Client: The target is a DUF1828 domain-containing protein from Streptococcus.

Target sequence: MNEDIAYQILNRHENQYYSEDGQFVIEYKYFPIGRKGQDFLRAFDLIFSQHGKLVHYNDVQYKVINGRYGYHNGGIFDNFLSDHYAKAYLKELPHINVLADEVTVSAAQVTIYSNSIAQIKAERFIYSDELNSLENTQLLNVLNRILEELEGEENPSDENLKFLRTVARSTSELAGFAANIITILSPFL

Starting minibinder: SFDPAEFREERRRKLGGAQREYIDRHGVPAWRQMVGAWARKLDEARLDIFLDVAAELLAEWDREQ

Co-folded model of the target and the binder:
């Protein structure tokens, strides 16, 4: 499951609050049966079950502590209804608003090229330590060539896409990164 | 109106002021994730300047360790 799809599914919460210990809690109600319930469980596990995973929610950066599932009994008159819940426990990282004068980009100024360029440049920055390793020099070069292609409003070349697919299918520590780049490039595929 | 030099100077000040404490408490990967999340909200001109400043400040920080 793609993380963007997972965040769309997780956009609807029942409640959010700070616990007594100062953890931020996002509470979901869900029905565990059927495709919608299974999609919720996969999305919740992808985003909130991994301890230490970084999550951006409501313009605040959090670190996942854990995700927990549970249910509330419906009582003796409602024995077919259990209110299933899922709670994400998050540690808020310091709020630093370095974009206090944040620019709102209008839809008329956004292209498939500019959107993909922004996403790829952000990913390149996030993984810059790994990408600057000598063993990843070719991947970094391919990534930069793709950016040049998009900045020229051209489709990424088949050669560059093939290299990304090769890395994404490998045992490289950057296989997941390459898969993310391919996902970002989906409008051009 | 947008002034690239003024934007760069202000972002360098704000990012530089926040970076040390954030990295000391949460590490470089967490800081990079936060910078990336903000960068995705910027137009292309501001994005390039912002990421250049962030990379420059991290390089300076790394040399000071």
């Amino acid at each position: 499951m793609n993380e963007d799809i997972a965040y769309q599914i997780l956009n609807r919460h029942e409640n959010q609050y700070y616990s007594e210990d100062g953890q931020f809690v996002i509470e979901y109600k869900y029905f565990p049966i059927g495709r919608k319930g299974q999609d919720f469980l996969r999305a919740f596990d992808l985003i909130f079950s991994q301890h230490g995973k970084l999550v951006h929610y409501n313009d605040v950066q959090y670190k996942v502590i854990n995700g927990r599932y549970g249910y509330h009994n419906g009582g003796i008159f409602d024995n077919f209804l259990s209110d299933h819940y899922a709670k994400a426990y998050l540690k808020e990282l310091p709020h630093i608003n370095v974009l206090a004068d944040e620019v709102t980009v209008s839809a008329a100024q956004v292209t498939i090229y500019s959107n993909s360029i922004a996403q790829i440049k952000a990913e390149r920055f996030i993984y810059s330590d790994e990408l600057n390793s000598l063993e990843n020099t070719q991947l970094l070069n391919v990534l930069n060539r793709i950016l040049e292609e998009l900045e020229g409003e051209e489709n990424p070349s088949d050669e560059n896409l093939k290299f990304l697919r090769t890395v994404a299918r490998s045992t490289s520590e950057l296989a997941g990164f390459a898969a993310n780049i391919i996902t970002i490039l989906s409008p051009f595929l | 109106s947008f002034d690239p030099a003024e934007f760069r100077e202000e972002r360098r000040r704000k990012l530089g002021g926040a970076q040390r404490e954030y990295i000391d408490r949460h590490g470089v990967p967490a800081w990079r994730q936060m910078v990336g999340a903000w960068a995705r909200k910027l137009d292309e001109a501001r994005l390039d300047i912002f990421l250049d400043v962030a990379a420059e400040l991290l390089a300076e920080w790394d040399r000071e360790q």

Consultant: Every structure here is a prediction, and every binding outcome is inferred from those structures, with nothing measured.

Client: The first trial is H26N/R32S, or H26->N/R32->S. In binder helix 1, H26 rests against target L93 and P94. In helix 2, R32 lies along target F125 and I126, hydrogen-bonds to the F125 backbone and S128, and forms a salt bridge with D129. What does the pair do to affinity?

Consultant: It sharply reduces predicted affinity, leaving no reliable bound pose. Serine is probably too short to maintain the arginine's network, although H26->N could also contribute. The starting design remains the parent sequence, on which the next variant is built.

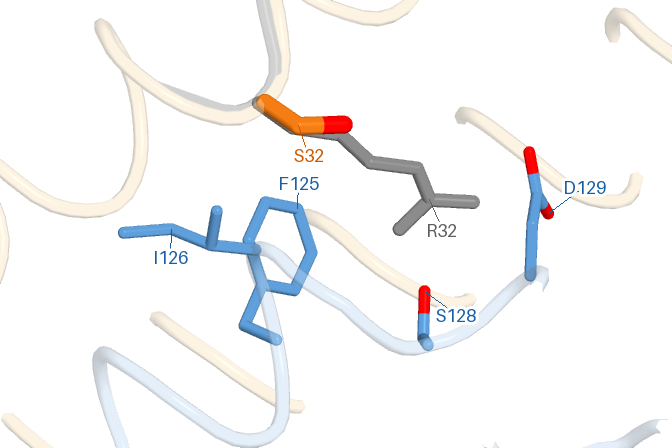
Binder R32->S overlaid on the parent pose, with the old side chain gray, the new one orange, and target F125, I126, S128 and D129 blue. Dashes in these pictures mark polar contacts in a single prediction; the discussion ignores those that don't recur across predictions.

Client: L47, in binder helix 3, touches target A118 and K121. Would you expect L47->I to help the binder engage?

Consultant: Yes, it is predicted to help, and I47 joins the parent sequence. Isoleucine touches the same residues, so the contacts don't explain the gain. Its branch closer to the backbone may fit this target helix better.

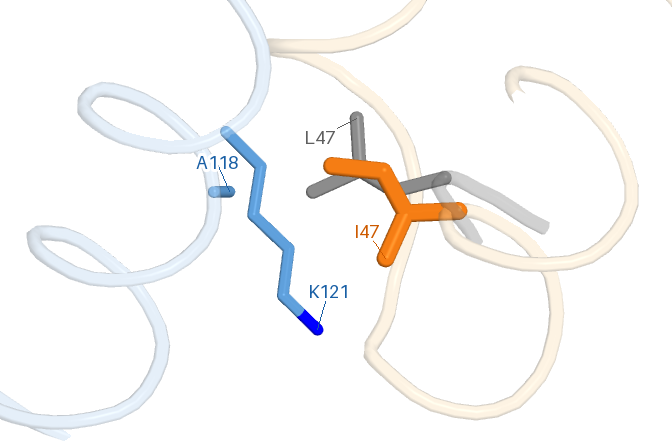
Binder L47->I beside target A118 and K121.

Client: W38, in binder helix 2, sits against L99 in a target loop. Can you tell me whether W38->V improves or worsens binding?

Consultant: It greatly worsens predicted binding, and the binder can no longer be placed with confidence. Valine is hydrophobic too, but probably cannot fill the space occupied by tryptophan's broad ring. W38 stays.

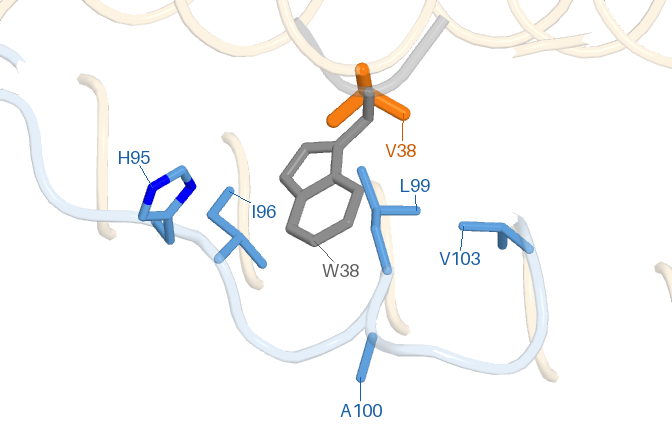
Binder W38->V overlaid on the parent pose, near target H95, I96, L99, A100 and V103.

Client: Binder R32 has its network around target F125 and D129, while A54 in binder helix 3 also touches F125. Will R32->Y/A54->V let the binder engage more strongly?

Consultant: No, far less strongly in the prediction, with no dependable pose, so neither is kept. Tyrosine cannot supply the salt bridge, and valine may crowd target F125. This trial cannot separate those effects.

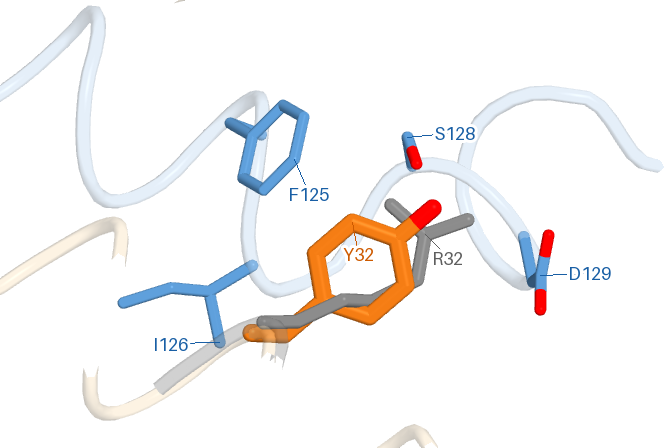
Binder R32->Y overlaid on the parent pose, with target F125, I126, S128 and D129.

Client: R11->H/R32->M replaces that same arginine along with R11, in binder helix 1, which forms a salt bridge with target E102. What happens to affinity?

Consultant: It is predicted to fall steeply, and no convincing complex emerges. Methionine is uncharged and histidine mostly so, which puts both salt bridges at risk, though neither substitution can be singled out. Both arginines stay.

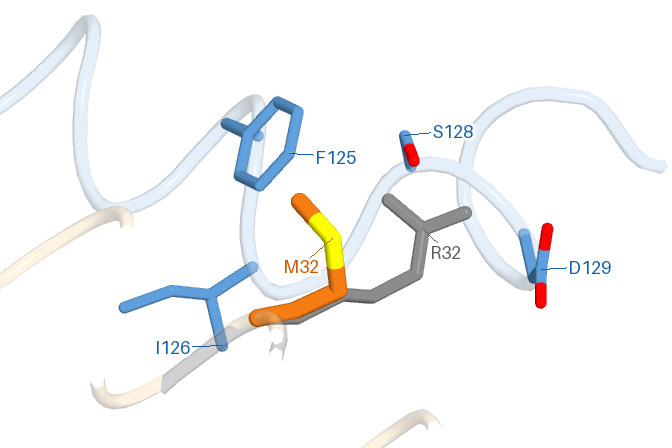
Binder R32->M overlaid on the parent pose, facing target F125, I126, S128 and D129.

Client: Would you expect R32->N alone to help, given the binder arginine's bonds to target F125, S128 and D129?

Consultant: No, it is expected to hinder engagement severely, and the pose becomes uncertain. Here the loss belongs to position 32 alone. Asparagine can form hydrogen bonds, but polarity seems insufficient without arginine's reach and charge.

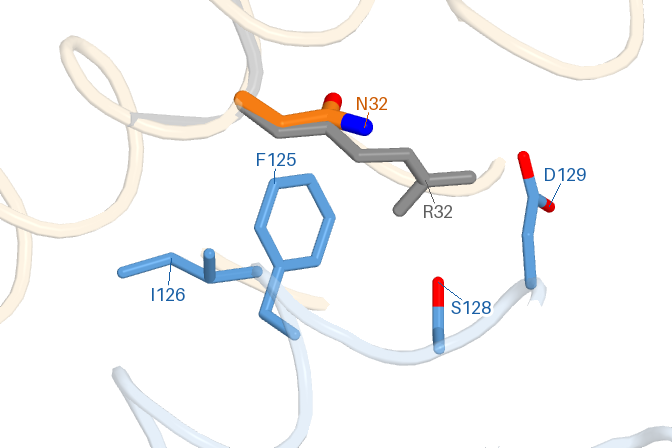
Binder R32->N overlaid on the parent pose, near target F125, I126, S128 and D129.

Client: Binder R32 also lies against the hydrophobic target residues F125 and I126. Does R32->L improve or worsen binding?

Consultant: Predicted binding is much worse, again without a trustworthy pose. Leucine offers nonpolar surface but no side-chain hydrogen bonds or charge. Together with the asparagine result, this suggests the site needs both arginine's long stem and its charged tip. The parent sequence keeps R32.

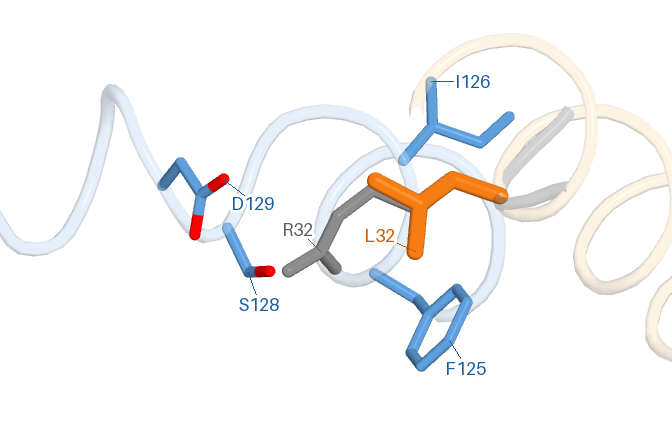
Binder R32->L overlaid on the parent pose, beside target F125, I126, S128 and D129.

Client: K14, in binder helix 1, leans on target V98. Will K14->L let the binder engage more strongly?

Consultant: No, about as strongly, as modelled. Leucine still touches V98, but the pose shifts, and binder M34 and W38 lose their respective contacts with target I96 and L99. Lysine's hydrocarbon stem may already provide what V98 needs. K14 stays.

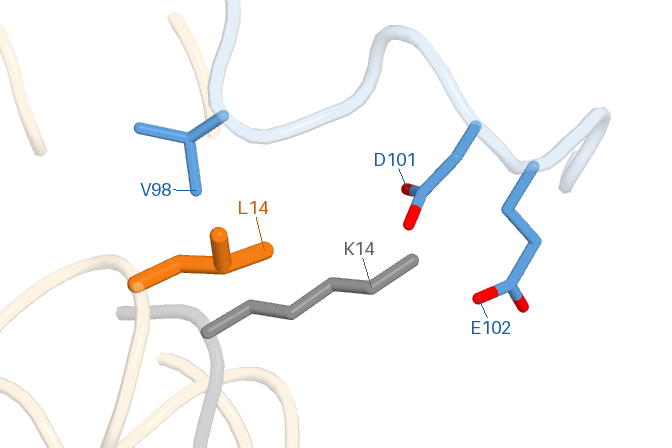
Binder K14->L with target V98, D101 and E102.

Client: D48, in binder helix 3, forms a salt bridge with target K121. What does D48->A do to affinity?

Consultant: It reduces predicted affinity drastically, leaving the binder's placement unresolved. Alanine removes the negative charge, which probably helps hold target K121 where binder I47 and L51 can lie against it. D48 is retained.

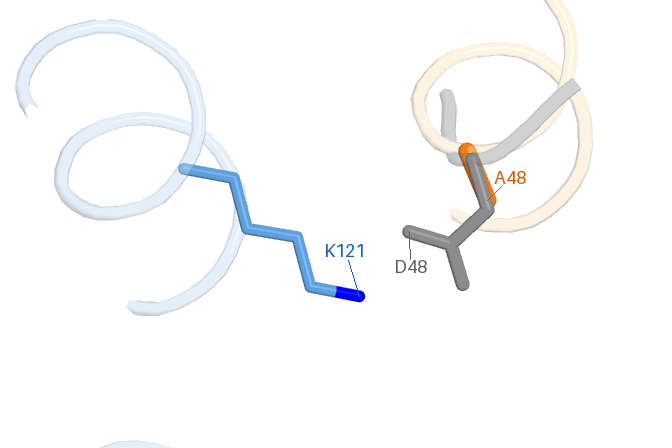
Binder D48->A overlaid on the parent pose, opposite target K121.

Client: E44 is in the loop between binder helices 2 and 3, and D62 is near the end of helix 3. Neither touches the target consistently. Would you expect E44->L/D62->K to help?

Consultant: Yes, the prediction improves, and both enter the parent sequence. Binder L44 meets target S114 and I117, while K62 forms a salt bridge with target D129. The leucine may cover exposed nonpolar surface, and the lysine puts a complementary charge near an acid. Either or both could explain the gain.

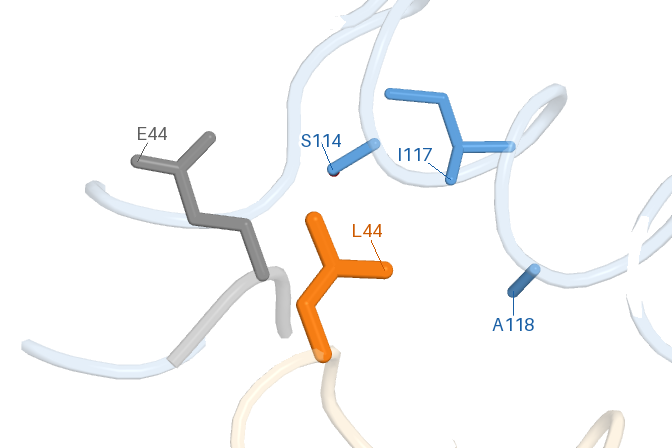
Binder E44->L beside target S114, I117 and A118.

Client: With binder L44 now against target S114 and I117, can you tell me whether L44->D improves or worsens binding?

Consultant: Neither; predicted binding looks about the same. Aspartate only grazes S114, the pose shifts, and binder R40 picks up a contact with target Q119. The leucine's contacts therefore seem dispensable, or the shift compensates for losing them. The parent sequence keeps L44.

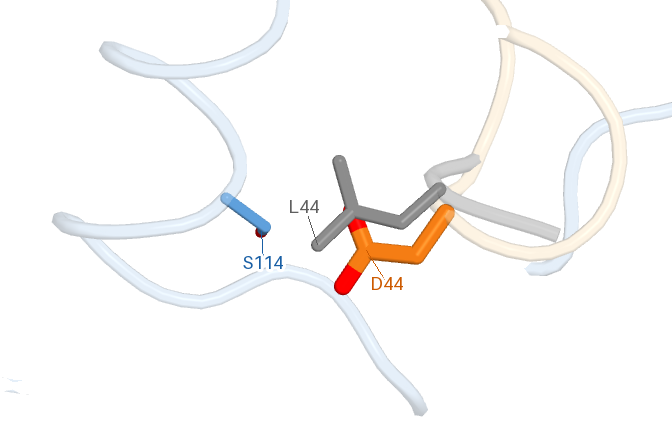
Binder L44->D near target S114, with the old binder overlaid on the new pose.

Client: Binder L44 touches target S114 and I117, and L51 in binder helix 3 sits against target K121 and F125. Will L44->V/L51->M give stronger engagement?

Consultant: No, predicted engagement is far weaker, with no well-defined pose, and neither is kept. Since position 44 tolerates aspartate, I suspect the flexible methionine fits less snugly than leucine at 51. Without either substitution alone, that remains an inference.

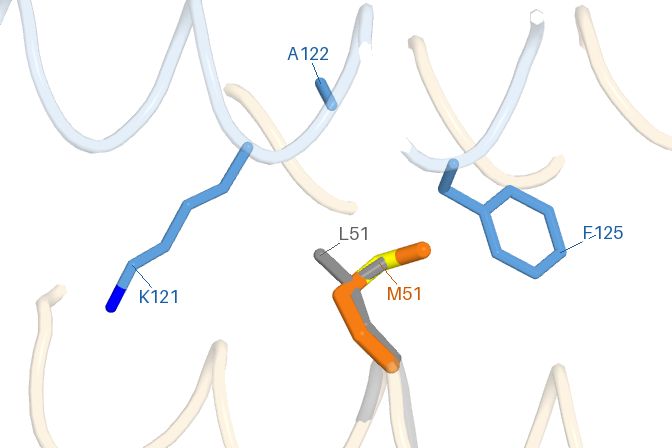
Binder L51->M overlaid on the parent pose, with target K121, A122 and F125.

Client: L44->Y/I47->V changes the binder residue touching target S114 and I117, and the one touching target A118 and K121. What does that do to affinity?

Consultant: Predicted affinity drops heavily, and the bound arrangement is uncertain. Tyrosine could be too bulky for the loop position, or valine, a carbon smaller than isoleucine, could leave a gap against the target helix. The parent sequence is unchanged.

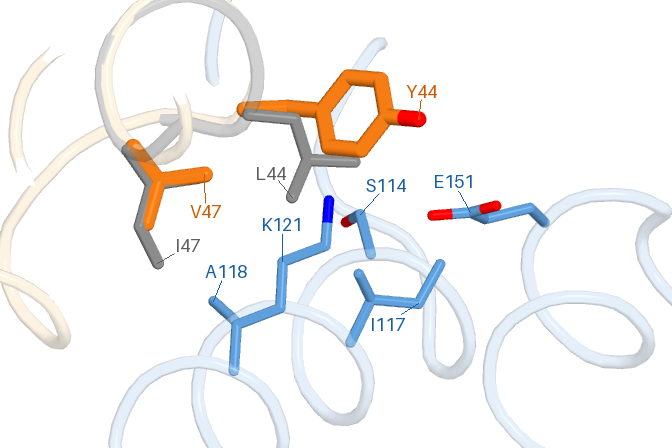
Binder L44->Y/I47->V overlaid on the parent pose, with target S114, I117, A118, K121 and E151.

Client: Binder A54 touches target F125. Would you expect A54->I to help engagement?

Consultant: No, it is predicted to hinder it badly, with no reliable pose. Binder R32, V35 and L51 also gather around F125, so there may be room only for a small side chain. That fits the earlier pair containing A54->V, although R32 also changes there. A54 stays.

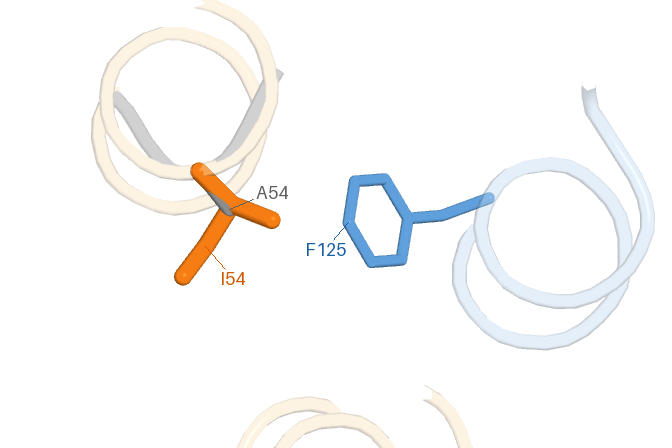
Binder A54->I overlaid on the parent pose, against target F125.

Client: Binder L51 lies against target K121 and F125. Does L51->Q improve or worsen binding?

Consultant: It makes computed binding far worse, and no credible pose remains. Glutamine would put a polar amide against an aromatic ring and a lysine's hydrocarbon stem, probably shedding water without gaining hydrogen bonds in return. L51 is retained.

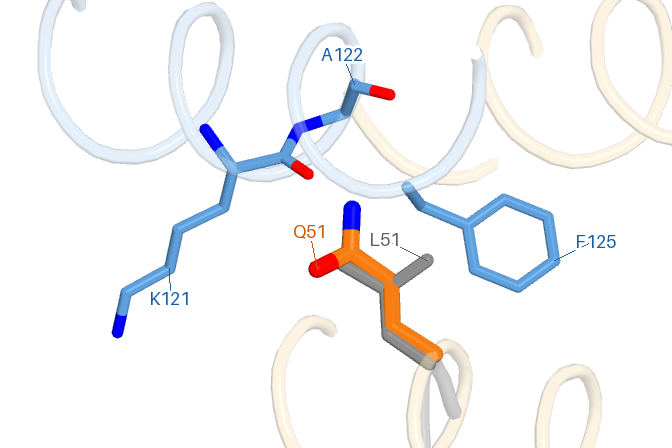
Binder L51->Q overlaid on the parent pose, near target K121, A122 and F125.

Client: R40, in binder helix 2, touches target A122 and forms a salt bridge with target E123. Will R40->I let the binder engage more strongly?

Consultant: Yes, much more strongly by prediction, so I40 joins the parent sequence. It gives up the salt bridge and rests against target H56 and Q119. Elsewhere, binder Y22 gains a hydrogen bond to the backbone of target P94, while binder A37 hydrogen-bonds through its backbone to target H56 and touches target Q61. A compact hydrophobic side chain may let helix 2 settle closer to the target's strands, outweighing the lost charge pair.

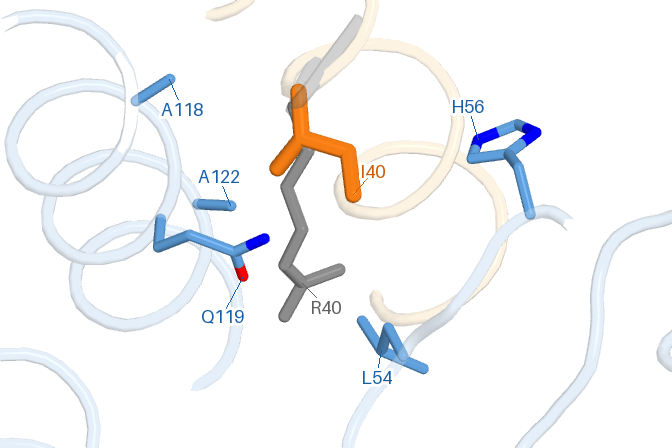
Binder R40->I with target L54, H56, A118, Q119 and A122, the old binder overlaid on the new pose.

Client: Q33, in binder helix 2, contacts target I126. What does Q33->R do to affinity?

Consultant: It reduces predicted affinity, so Q33 stays. Arginine still touches I126, but the pose shifts. Binder Y22 loses its hydrogen bond to target P94, and binder A37 loses its links to target H56 and Q61. The larger, charged side chain may disturb the seating that accompanies I40.

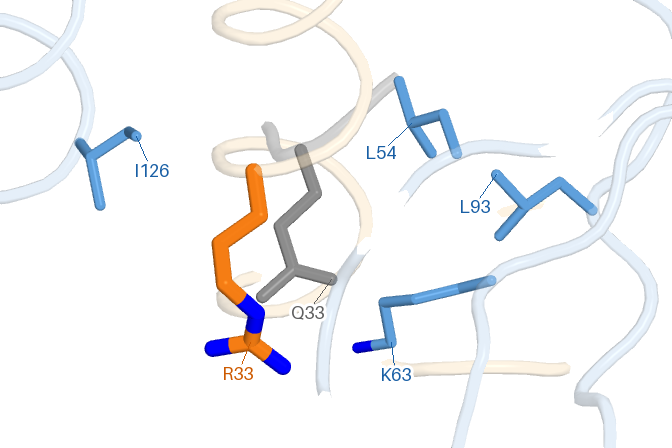
Binder Q33->R among target L54, K63, L93 and I126.

Client: Which design ranks highest overall?

Consultant: The one carrying R40->I/E44->L/L47->I/D62->K. Its predicted binding is far better than the starting design's, and its interface is modelled with confidence.

Its sequence: SFDPAEFREERRRKLGGAQREYIDRHGVPAWRQMVGAWAIKLDLARIDIFLDVAAELLAEWKREQ

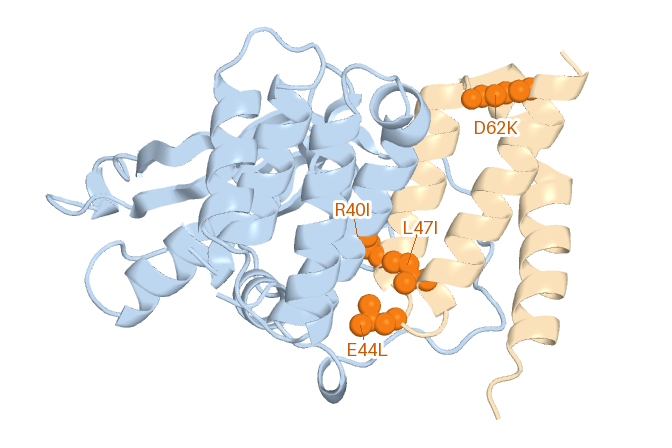
The whole final complex, with the target pale blue, the binder pale orange, and side chains that differ from the start as orange spheres.

Client: What does this target want from a binder?

Consultant: Along the target helix bearing K121 and F125, the predictions favor closely fitted hydrophobic side chains flanked by complementary charges. On the binder, that means isoleucine at 47, leucine at 51 and a small alanine at 54, with D48 pairing with target K121 and R32 reaching target F125, S128 and D129.

They also favor a large aromatic at binder position 38. In the best design, W38 spreads across target H56, Q61 and the loop from H95 to L99, and hydrogen-bonds to the I96 backbone. Nearby, binder position 40 does better with isoleucine than with arginine. Binder L44 and K62 are favored as a pair, though position 44 also accepts aspartate, and position 14 takes lysine or leucine.

The predictions argue against replacing binder R32, removing the charge at 48, shrinking W38, enlarging A54, making 51 polar or putting arginine at 33. They also favor judging each salt bridge by its surroundings: those at binder positions 32 and 48 appear worth protecting, while the one at 40 is worth trading for a closer fit.